The starting design is an antibody Fv modelled against a bacterial organic hydroperoxide resistance protein.

Target: MKTVYTAVVLARGGREGSVSSDDGLLSSELRSPEAAGGTGGATNPEQLFAAAYAASFEATMRSIARLWSKPFEDLEVRALVSLNLTDDEKYVLSIELRGRVAGLPTAECYALMHAAHAVCPYSNATRENIDVKLVAESAAARDSA

Starting design: VH: QVQLQESGAEVMKPGASVKISCKATGYKVKYAVMEWVKQRPGHGLEWIGEIIIESDATYYNEKFKGKATFTADTSSNTAYMQLSSLTSEDSAVYYCARYTIENTYWGQGTTLTVSS VL: DIELTQSPATLSVTPGDSVSLSCRASQSVKQFLHWYQQKSHESPRLLIKYATNRASGIPSRFSGSGSGTDFTLSINSVETEDFGMYFCQQVRTDEKTFGGGTKLEIK

Predicted complex (target, then binder):
């Protein structure tokens, strides 16, 4: 195994604290969301994880689409990361990835997402541990009306 | 190794319904885009429709709306197609096929004969 | 609804000949066209994906070309195992369609 890149982030102050990267490129306050009884107004660990997974998955889908020379006009990934409380009082995540690709039918979008899920680093990290659902959304193309 | 095993041949009377099964091995059917295809003797391939099993999203050829219904049972790793109100025009070989970005994997086909 | 017209309906050839099979779409399907082979009494098998990409295990004598509305499947030096039906399929829209097929038969 060869290390390609290591990101370093300091967290302090808990869920009402902050995160900062060594290089200064990521810096944010943390606040518990209003839906979980917090004050809101800043990000949280679930949003940061959703952002990372969405960005990585979207980039992976682009790479696979290029490998197969598939045309597309626009590609979006929305990651829904849910914080769940189990009956035995454990906190666990569940994830839904929604893909939308202009110029692809829904079945093609799903096939692309499934292929991306096989190789995405975050998919590899969550496999057999976190429930990850893939949803292909319909996207109107200019010539599909 | 991906394999699709369809249910055996069926002989049915007009007006009946039939449920054709498509059992997957070598992958989880939950992640499949499953296609269903009709082929009558002396005719080409006719796309019936498909199901994206993970989201239960279905798409039908307009000709088969009300005729075909797709379902799946992830615990048995099996996809199903039900055909209702059978007529002699429904006599055909029916294929399931798993659609992926790299390949399409076909079942062996199910022969349906509708006769009075 | 996108119609696919395959021509010719039947192509009679001798093993060793090179042939081209045509598929024409009623409107652009860009690269979203696949080719299938079906031998007698067998299930279809994928030959070419996305107009030009040979599926795994398909001999190099099979090739696909075209985009938009006009597509060609070429078989260089037909072998006896190649006789059968050939179908194109468009997957550009949610409602997929097959062409009517071309029968490749021995002369």
């Amino acid at each position: 195994m060869k290390t390609v890149y290591t990101a370093v982030v300091l967290a302090r102050g808990g869920r009402e604290g902050s995160v900062s990267s060594d290089d200064g490129l990521l810096s944010s306050e943390l606040r518990s969301p209003e839906a979980a009884g917090g004050t809101g107004g800043a990000t949280n660990p679930e949003q940061l994880f959703a952002a990372a997974y969405a960005a990585s998955f979207e980039a992976t889908m682009r790479s696979i689409a290029r490998l197969w020379s598939k045309p597309f006009e626009d590609l979006e990934v929305r990651a829904l990361v849910s914080l769940n409380l189990t009956d035995d009082e454990k906190y666990v995540l569940s994830i839904e990835l929604r893909g939308r690709v202009a110029g692809l039918p829904t079945a093609e979008c799903y096939a692309l997402m499934h292929a991306a899920h096989a190789v995405c680093p975050y998919s590899n990290a969550t496999r057999e541990n976190i429930d990850v659902k893939l949803v292909a959304e319909s996207a109107a193309a200019r010539d599909s009306a | 190794q991906v394999q699709l095993q369809e249910s055996g041949a069926e002989v049915m009377k007009p007006g009946a319904s039939v449920k054709i099964s498509c059992k997957a091995t070598g992958y989880k059917v939950k992640y499949a885009v499953m296609e269903w295809v009709k082929q009558r003797p002396g005719h080409g391939l006719e796309w019936i429709g498909e199901i994206i099993i993970e989201s239960d999203a279905t798409y039908y050829n307009e000709k088969f709306k009300g005729k075909a219904t797709f379902t799946a049972d992830t615990s048995s790793n099996t996809a199903y197609m039900q055909l209702s109100s059978l007529t002699s025009e429904d006599s055909a070989v029916y294929y399931c096929a798993r659609y992926t970005i790299e390949n399409t994997y076909w079942g062996q086909g199910t022969t349906l004969t509708v006769s009075s | 609804d996108i119609e696919l017209t395959q021509s010719p309906a039947t192509l009679s050839v001798t093993p060793g000949d090179s042939v081209s099979l045509s598929c024409r779409a009623s409107q652009s399907v860009k690269q979203f066209l696949h080719w299938y082979q079906q031998k007698s009494h067998e299930s279809p098998r994928l030959l070419i994906k996305y107009a030009t990409n040979r599926a795994s295990g398909i001999p190099s004598r099979f090739s696909g070309s075209g985009s938009g509305t006009d597509f060609t499947l070429s078989i260089n030096s037909v072998e006896t195992e190649d006789f059968g039906m050939y179908f194109c399929q468009q997957v550009r829209t949610d409602e997929k369609t097959f062409g009517g097929g071309t029968k490749l038969e021995i002369k």

Residues are numbered sequentially along each chain, with H: marking the heavy chain, L: the light chain, and no prefix the target. All structures here are predicted, and the binding outcomes are computed from them rather than measured.

The Fv straddles the helix running from Thr106 to Ala115. H:Tyr99 and L:Tyr50 hydrogen-bond to Glu108, while H:Val33 and H:Ile52 rest against Tyr110. On one flank, H:Glu54 reaches the strand at Leu134. On the other, CDR-H3 and the light chain meet Trp68 on a neighbouring helix. Each candidate is built on the baseline, the best design so far, and compared with it.

## Candidate 1: CDR-H1

The short version for H:Y31D + H:V33I: likely better binding. H:Val33 touches only Tyr110, whereas the slightly larger isoleucine also reaches Ala107 and Ala111. Position H:31 merely grazes Tyr110 and His114 with either side chain. Fuller coverage of the helix plausibly explains the gain, though the mutations are not tested separately. Both enter the baseline.

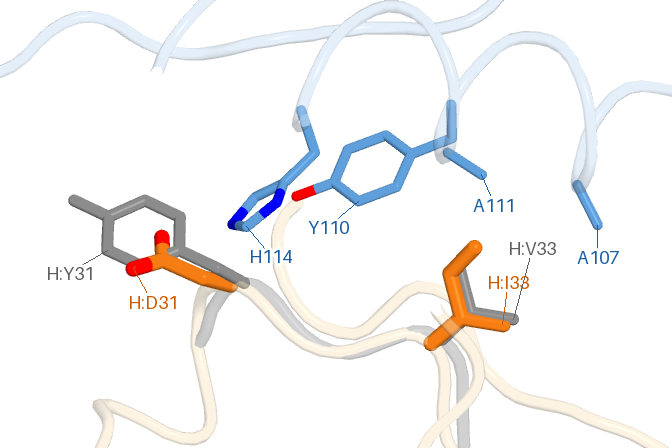
H:V33I and H:Y31D beside Ala107, Tyr110, Ala111 and His114, with old side chains gray, new ones orange and target residues blue. These views use one predicted model apiece and draw its polar contacts as dashes; the discussion ignores those that don't recur across predictions.

## Candidate 2: CDR-H3 and CDR-L3

H:I101E + L:R92S has essentially no predicted effect on binding. Glutamate keeps the isoleucine's contacts with Trp68, Leu112 and Ala115 and adds a salt bridge to Lys70. It also sits near the negative Glu108, so attraction and repulsion may cancel. Position L:92 stays peripheral, and the baseline stands.

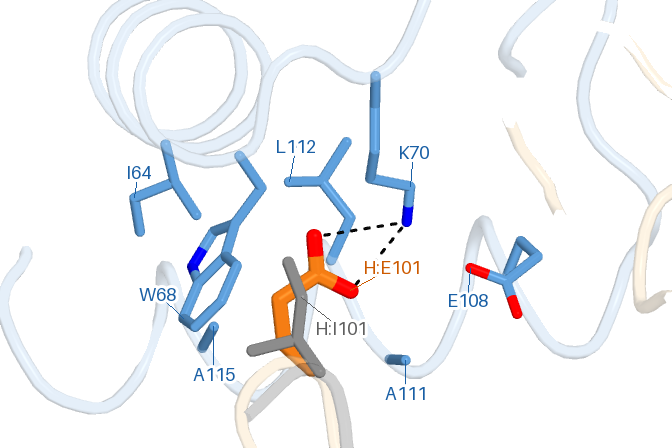
H:I101E among Trp68, Lys70, Glu108, Leu112 and Ala115.

## Candidate 3: CDR-H3 and CDR-L3

With H:Y99K + L:T93D, the binder is predicted to grip the target far worse. H:Tyr99 normally lies against Glu108 and hydrogen-bonds to it, while L:Thr93 only brushes Pro105. Lysine might seem a natural partner for glutamate, but no reliable complex emerges to show what it does. Losing the tyrosine is the likelier cause, and the pair is dropped.

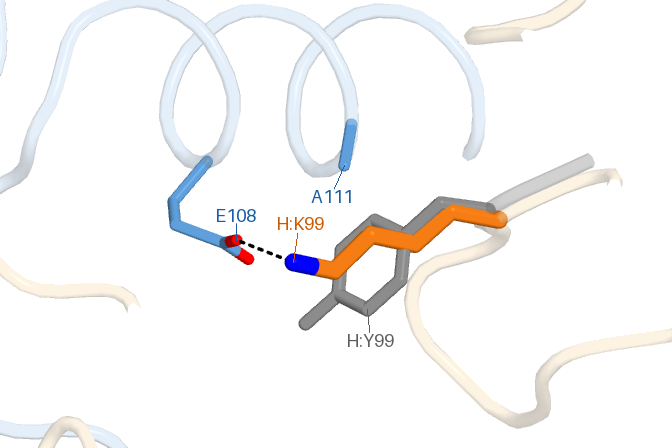
H:Y99K near Glu108 and Ala111.

## Candidate 4: CDR-H1 and CDR-L2

H:D31W + L:Y50R makes predicted binding much weaker. Tryptophan gains contact with His114, but L:Arg50 retains only Trp68, losing the tyrosine's contact with Lys70 and its hydrogen bond to Glu108. Opposite charge alone does not seem to replace a well-placed ring, although the tryptophan may share the blame. Neither is kept.

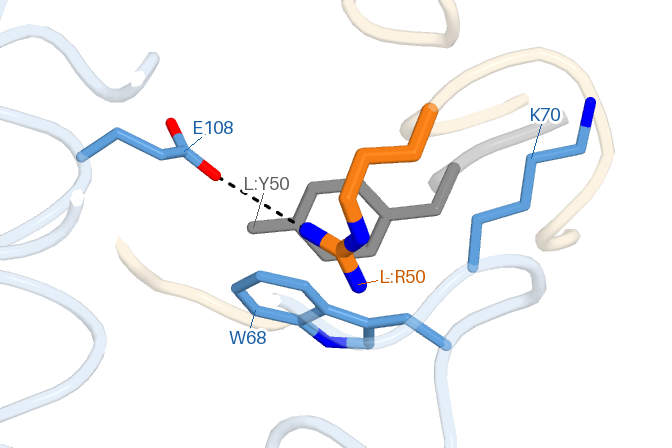
L:Y50R beside Trp68, Lys70 and Glu108.

## Candidate 5: CDR-H2 and CDR-H3

The short version for H:S55Q + H:E102L: binding likely improves. H:Ser55 hardly reaches Lys133, but the longer glutamine lies against Val135 and hydrogen-bonds to the Ala136 backbone. H:Leu102 gives up the glutamate's contact with Trp68 and just skims Leu67, while H:Ile101 shifts from Trp68 toward Leu67 and Ala111. The extended hold on the strand may drive the gain, though removing a charge could also help. Both join the baseline.

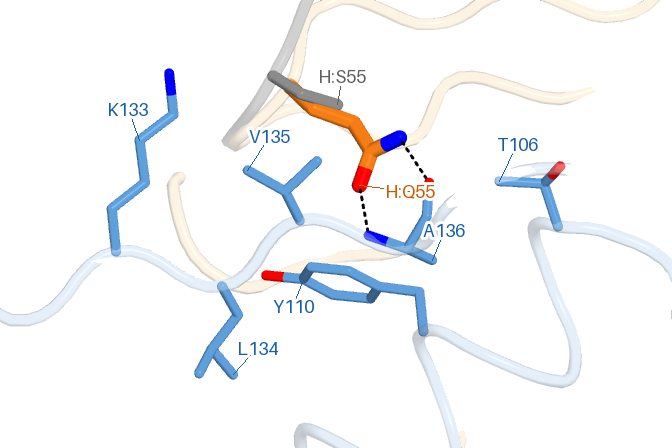
H:S55Q along Lys133, Leu134, Val135 and Ala136.

## Candidate 6: CDR-L1 and CDR-L3

L:Q31N + L:R92F leaves predicted binding about where it was. Asparagine stays against Trp68 and Ser69, adding hydrogen bonds to Ser69 and the Leu67 backbone. Phenylalanine trades the arginine's bond to the Gly103 backbone for nonpolar contact with Leu104. New hydrogen bonds need not bring a net gain, since they often replace bonds to water. The baseline is unchanged.

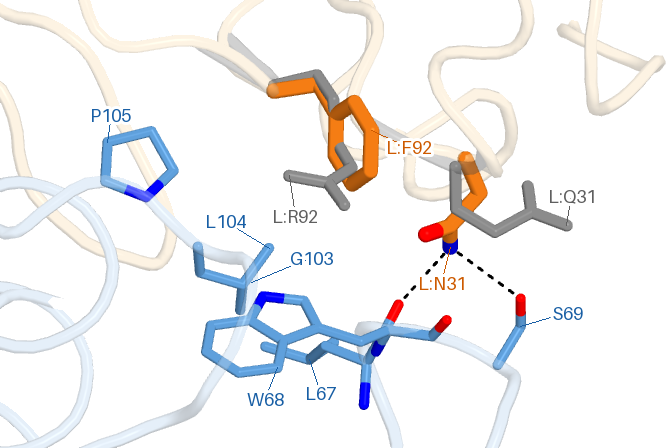
L:Q31N and L:R92F near Leu67, Trp68, Ser69, Gly103 and Leu104.

## Candidate 7: CDR-H1 and CDR-H2

With H:I33V + H:E54M, the modelled grip is worse. Returning to valine uncovers Ala107 and Ala111. Methionine occupies the glutamate's place against Tyr110, Lys133 and Leu134, but loses its hydrogen bonds to Tyr110 and the Leu134 backbone. Either loss could matter, and both mutations are discarded.

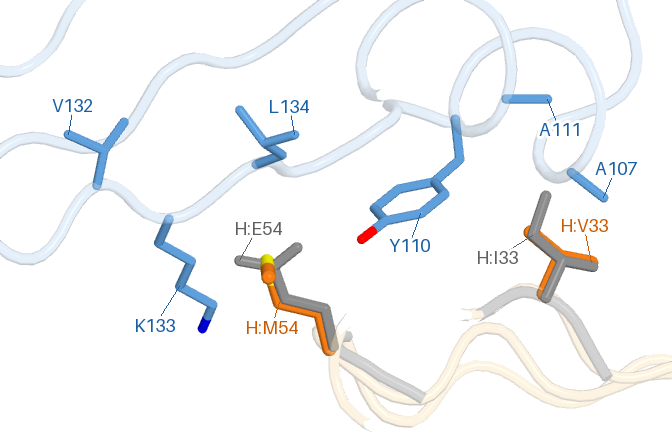
H:E54M and H:I33V with Ala107, Tyr110, Ala111, Lys133 and Leu134.

## Candidate 8: CDR-H2 and CDR-H3

H:E50I + H:Y99M makes computed binding far weaker. Position H:50 scarcely meets Ala107 before or after. H:Met99 touches Ala107 and Glu108 but has no hydroxyl to bond with the carboxylate, and H:Tyr59 also loses its bond to Thr106. Together with candidate 3, this suggests that H:Tyr99 is hard to replace. The baseline stays.

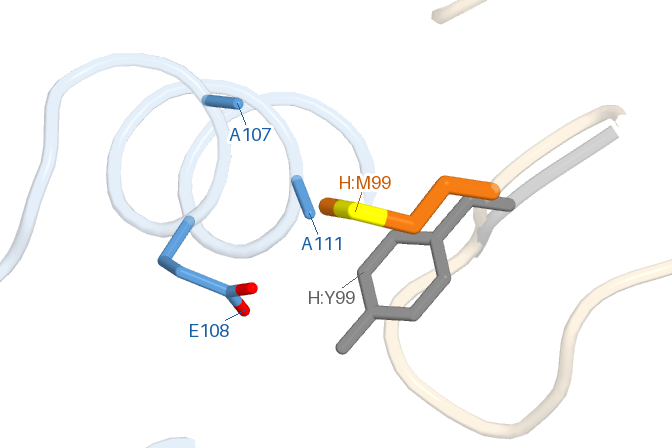
H:Y99M beside Ala107, Glu108 and Ala111.

## Candidate 9: CDR-H1

The short version for H:D31W + H:I33W: likely much worse binding. H:Asp31 normally meets His114, and H:Ile33 fits against Ala107, Tyr110 and Ala111. With both tryptophans, the Fv finds no dependable position. Crowding against the helix is a reasonable guess, and the pair is rejected.

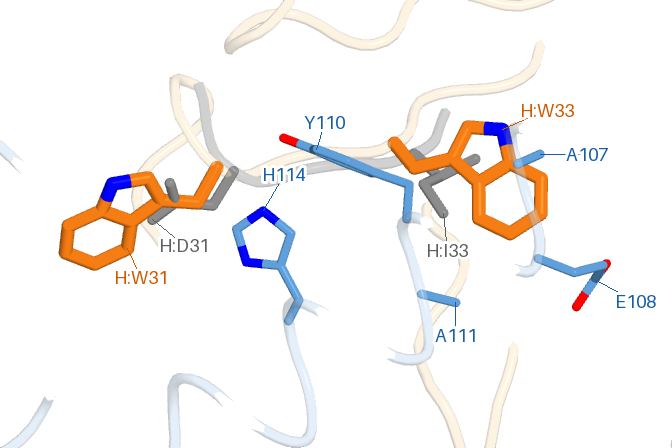
H:I33W and H:D31W near Ala107, Tyr110, Ala111 and His114.

## Candidate 10: CDR-H1 and CDR-L1

H:D31L + L:F32I weakens predicted binding. The L:Phe32 ring spans Trp68, Phe72, Leu104 and Glu108, whereas isoleucine only grazes the last two. H:Leu31 also loosens the contact with His114. The light-chain site appears to need a broad ring as well as hydrophobicity. Neither mutation carries forward.

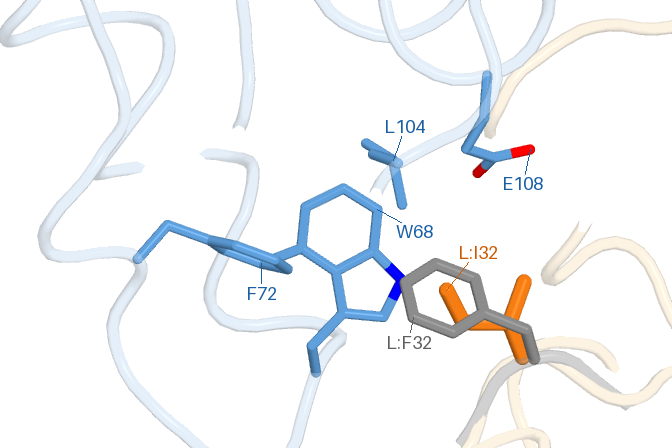
L:F32I among Trp68, Phe72, Leu104 and Glu108.

## Candidate 11: CDR-H2 and CDR-L3

With H:I52P + L:V91D, the expected grip is far poorer. H:Ile52 normally covers Thr106, Ala107 and Tyr110, and L:Val91 touches Glu108. The mutant has no trustworthy placement, so explanations are tentative: proline may distort CDR-H2, and aspartate may repel Glu108. The baseline holds.

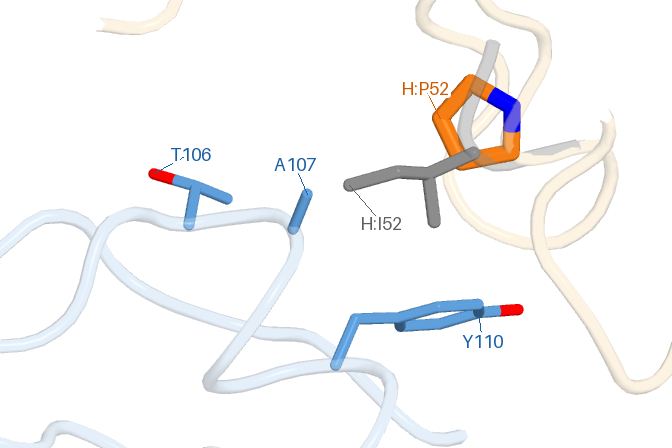
H:I52P beside Thr106, Ala107 and Tyr110.

## Candidate 12: CDR-H1 and CDR-L2

H:D31S + L:N53L makes predicted binding no different. Serine turns the aspartate's contact with His114 into a hydrogen bond, and leucine settles more fully against Leu67. H:Lys30 gains a salt bridge to Asp131, while H:Tyr99 loses touch with Ala111. These exchanges seem to balance, and neither mutation is adopted.

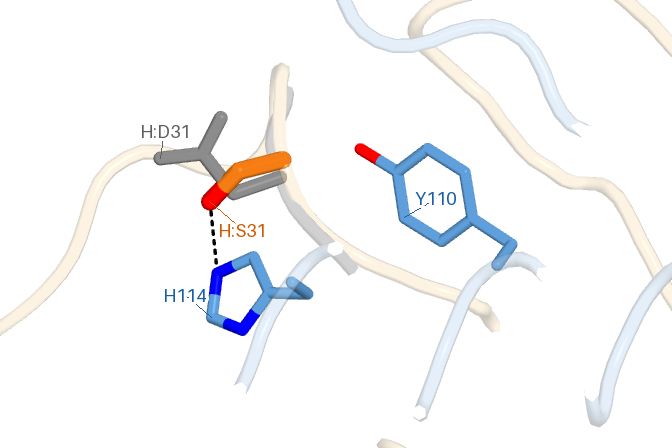
H:D31S near Tyr110 and His114.

## Candidate 13: CDR-H1 and CDR-H2

The short version for H:D31P + H:Y59E: binding is likely far worse. Neither new residue keeps a stable contact, so the touch on His114 from H:31 and the tyrosine's bond to Thr106 both go. H:Ile52 and H:Glu54 lose contacts too, suggesting a wider disturbance from the proline's backbone constraint or the added charge. The pair is set aside.

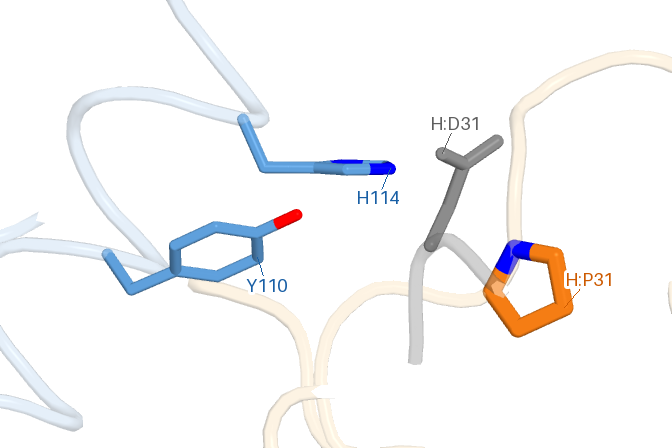
H:D31P near Tyr110 and His114.

## Candidate 14: CDR-L1 and CDR-L3

L:K30R + L:V91S improves predicted binding. L:Lys30 has no lasting contact, whereas arginine lies against Phe72 and hydrogen-bonds to the Lys70 backbone. Serine preserves the valine's contact with Glu108 and adds a hydrogen bond, which fits a preference for neutral hydroxyls around this carboxylate. Either may contribute, and both enter the baseline.

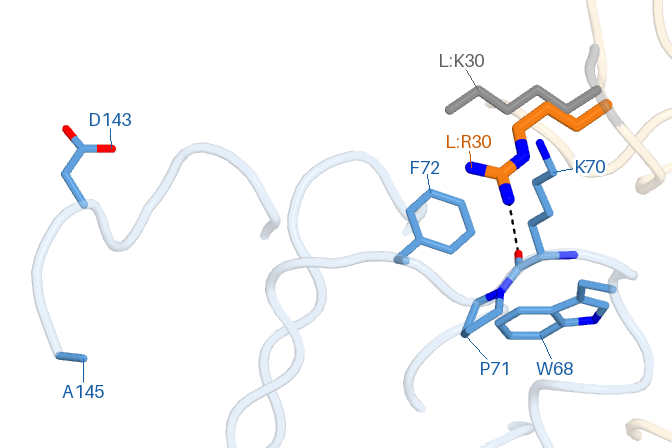
L:K30R beside Lys70, Pro71 and Phe72.

## Candidate 15: CDR-H2 and CDR-L1

With H:Y59S + L:Q31N, the modelled grip is about the same. Serine loses the tyrosine's contact and hydrogen bond with Thr106. Asparagine keeps Trp68, lets go of Ser69 and bonds to the Leu67 backbone. Unless that compensates, H:Tyr59 is dispensable, and its loss alone would not explain candidate 13. The baseline is retained.

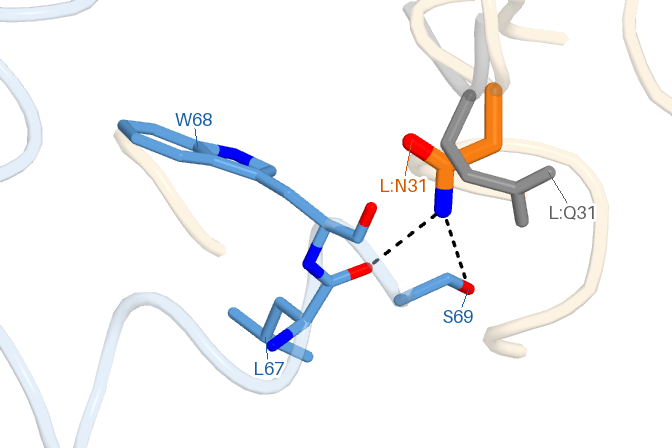
L:Q31N near Leu67, Trp68 and Ser69.

## The resulting design

The best design is candidate 14, carrying H:Y31D + H:V33I + H:S55Q + H:E102L + L:K30R + L:V91S. It has a confidently modelled interface and is predicted to bind far better than the start.

Final design: VH: QVQLQESGAEVMKPGASVKISCKATGYKVKDAIMEWVKQRPGHGLEWIGEIIIEQDATYYNEKFKGKATFTADTSSNTAYMQLSSLTSEDSAVYYCARYTILNTYWGQGTTLTVSS VL: DIELTQSPATLSVTPGDSVSLSCRASQSVRQFLHWYQQKSHESPRLLIKYATNRASGIPSRFSGSGSGTDFTLSINSVETEDFGMYFCQQSRTDEKTFGGGTKLEIK

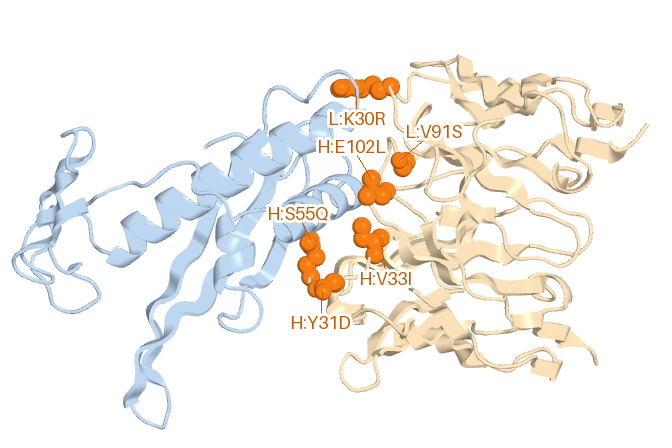
The whole final complex, with the target pale blue, the binder pale orange and side chains that differ from the start as orange spheres.

## What this target wants

Because mutations come in pairs, preferences at single positions remain inferences. The predictions favor surrounding Glu108 with neutral hydroxyls from H:Tyr99, L:Tyr50 and L:Ser91, and covering Ala107, Tyr110 and Ala111 with medium-sized hydrophobic side chains at H:Ile33 and H:Ile52. An aromatic ring at L:32 suits the patch formed by Trp68, Phe72 and Leu104. On the flanks, they favor long polar side chains that reach the target's backbone: H:Glu54 and H:Gln55 at the strand, and L:Arg30 at the Lys70 loop.

Positions L:31, L:53, L:92 and H:101 appear more forgiving, and H:31 accepts a small polar residue. The predictions argue against charged replacements for the hydroxyl-bearing positions around Glu108, tryptophan in CDR-H1, and proline at H:31 or H:52.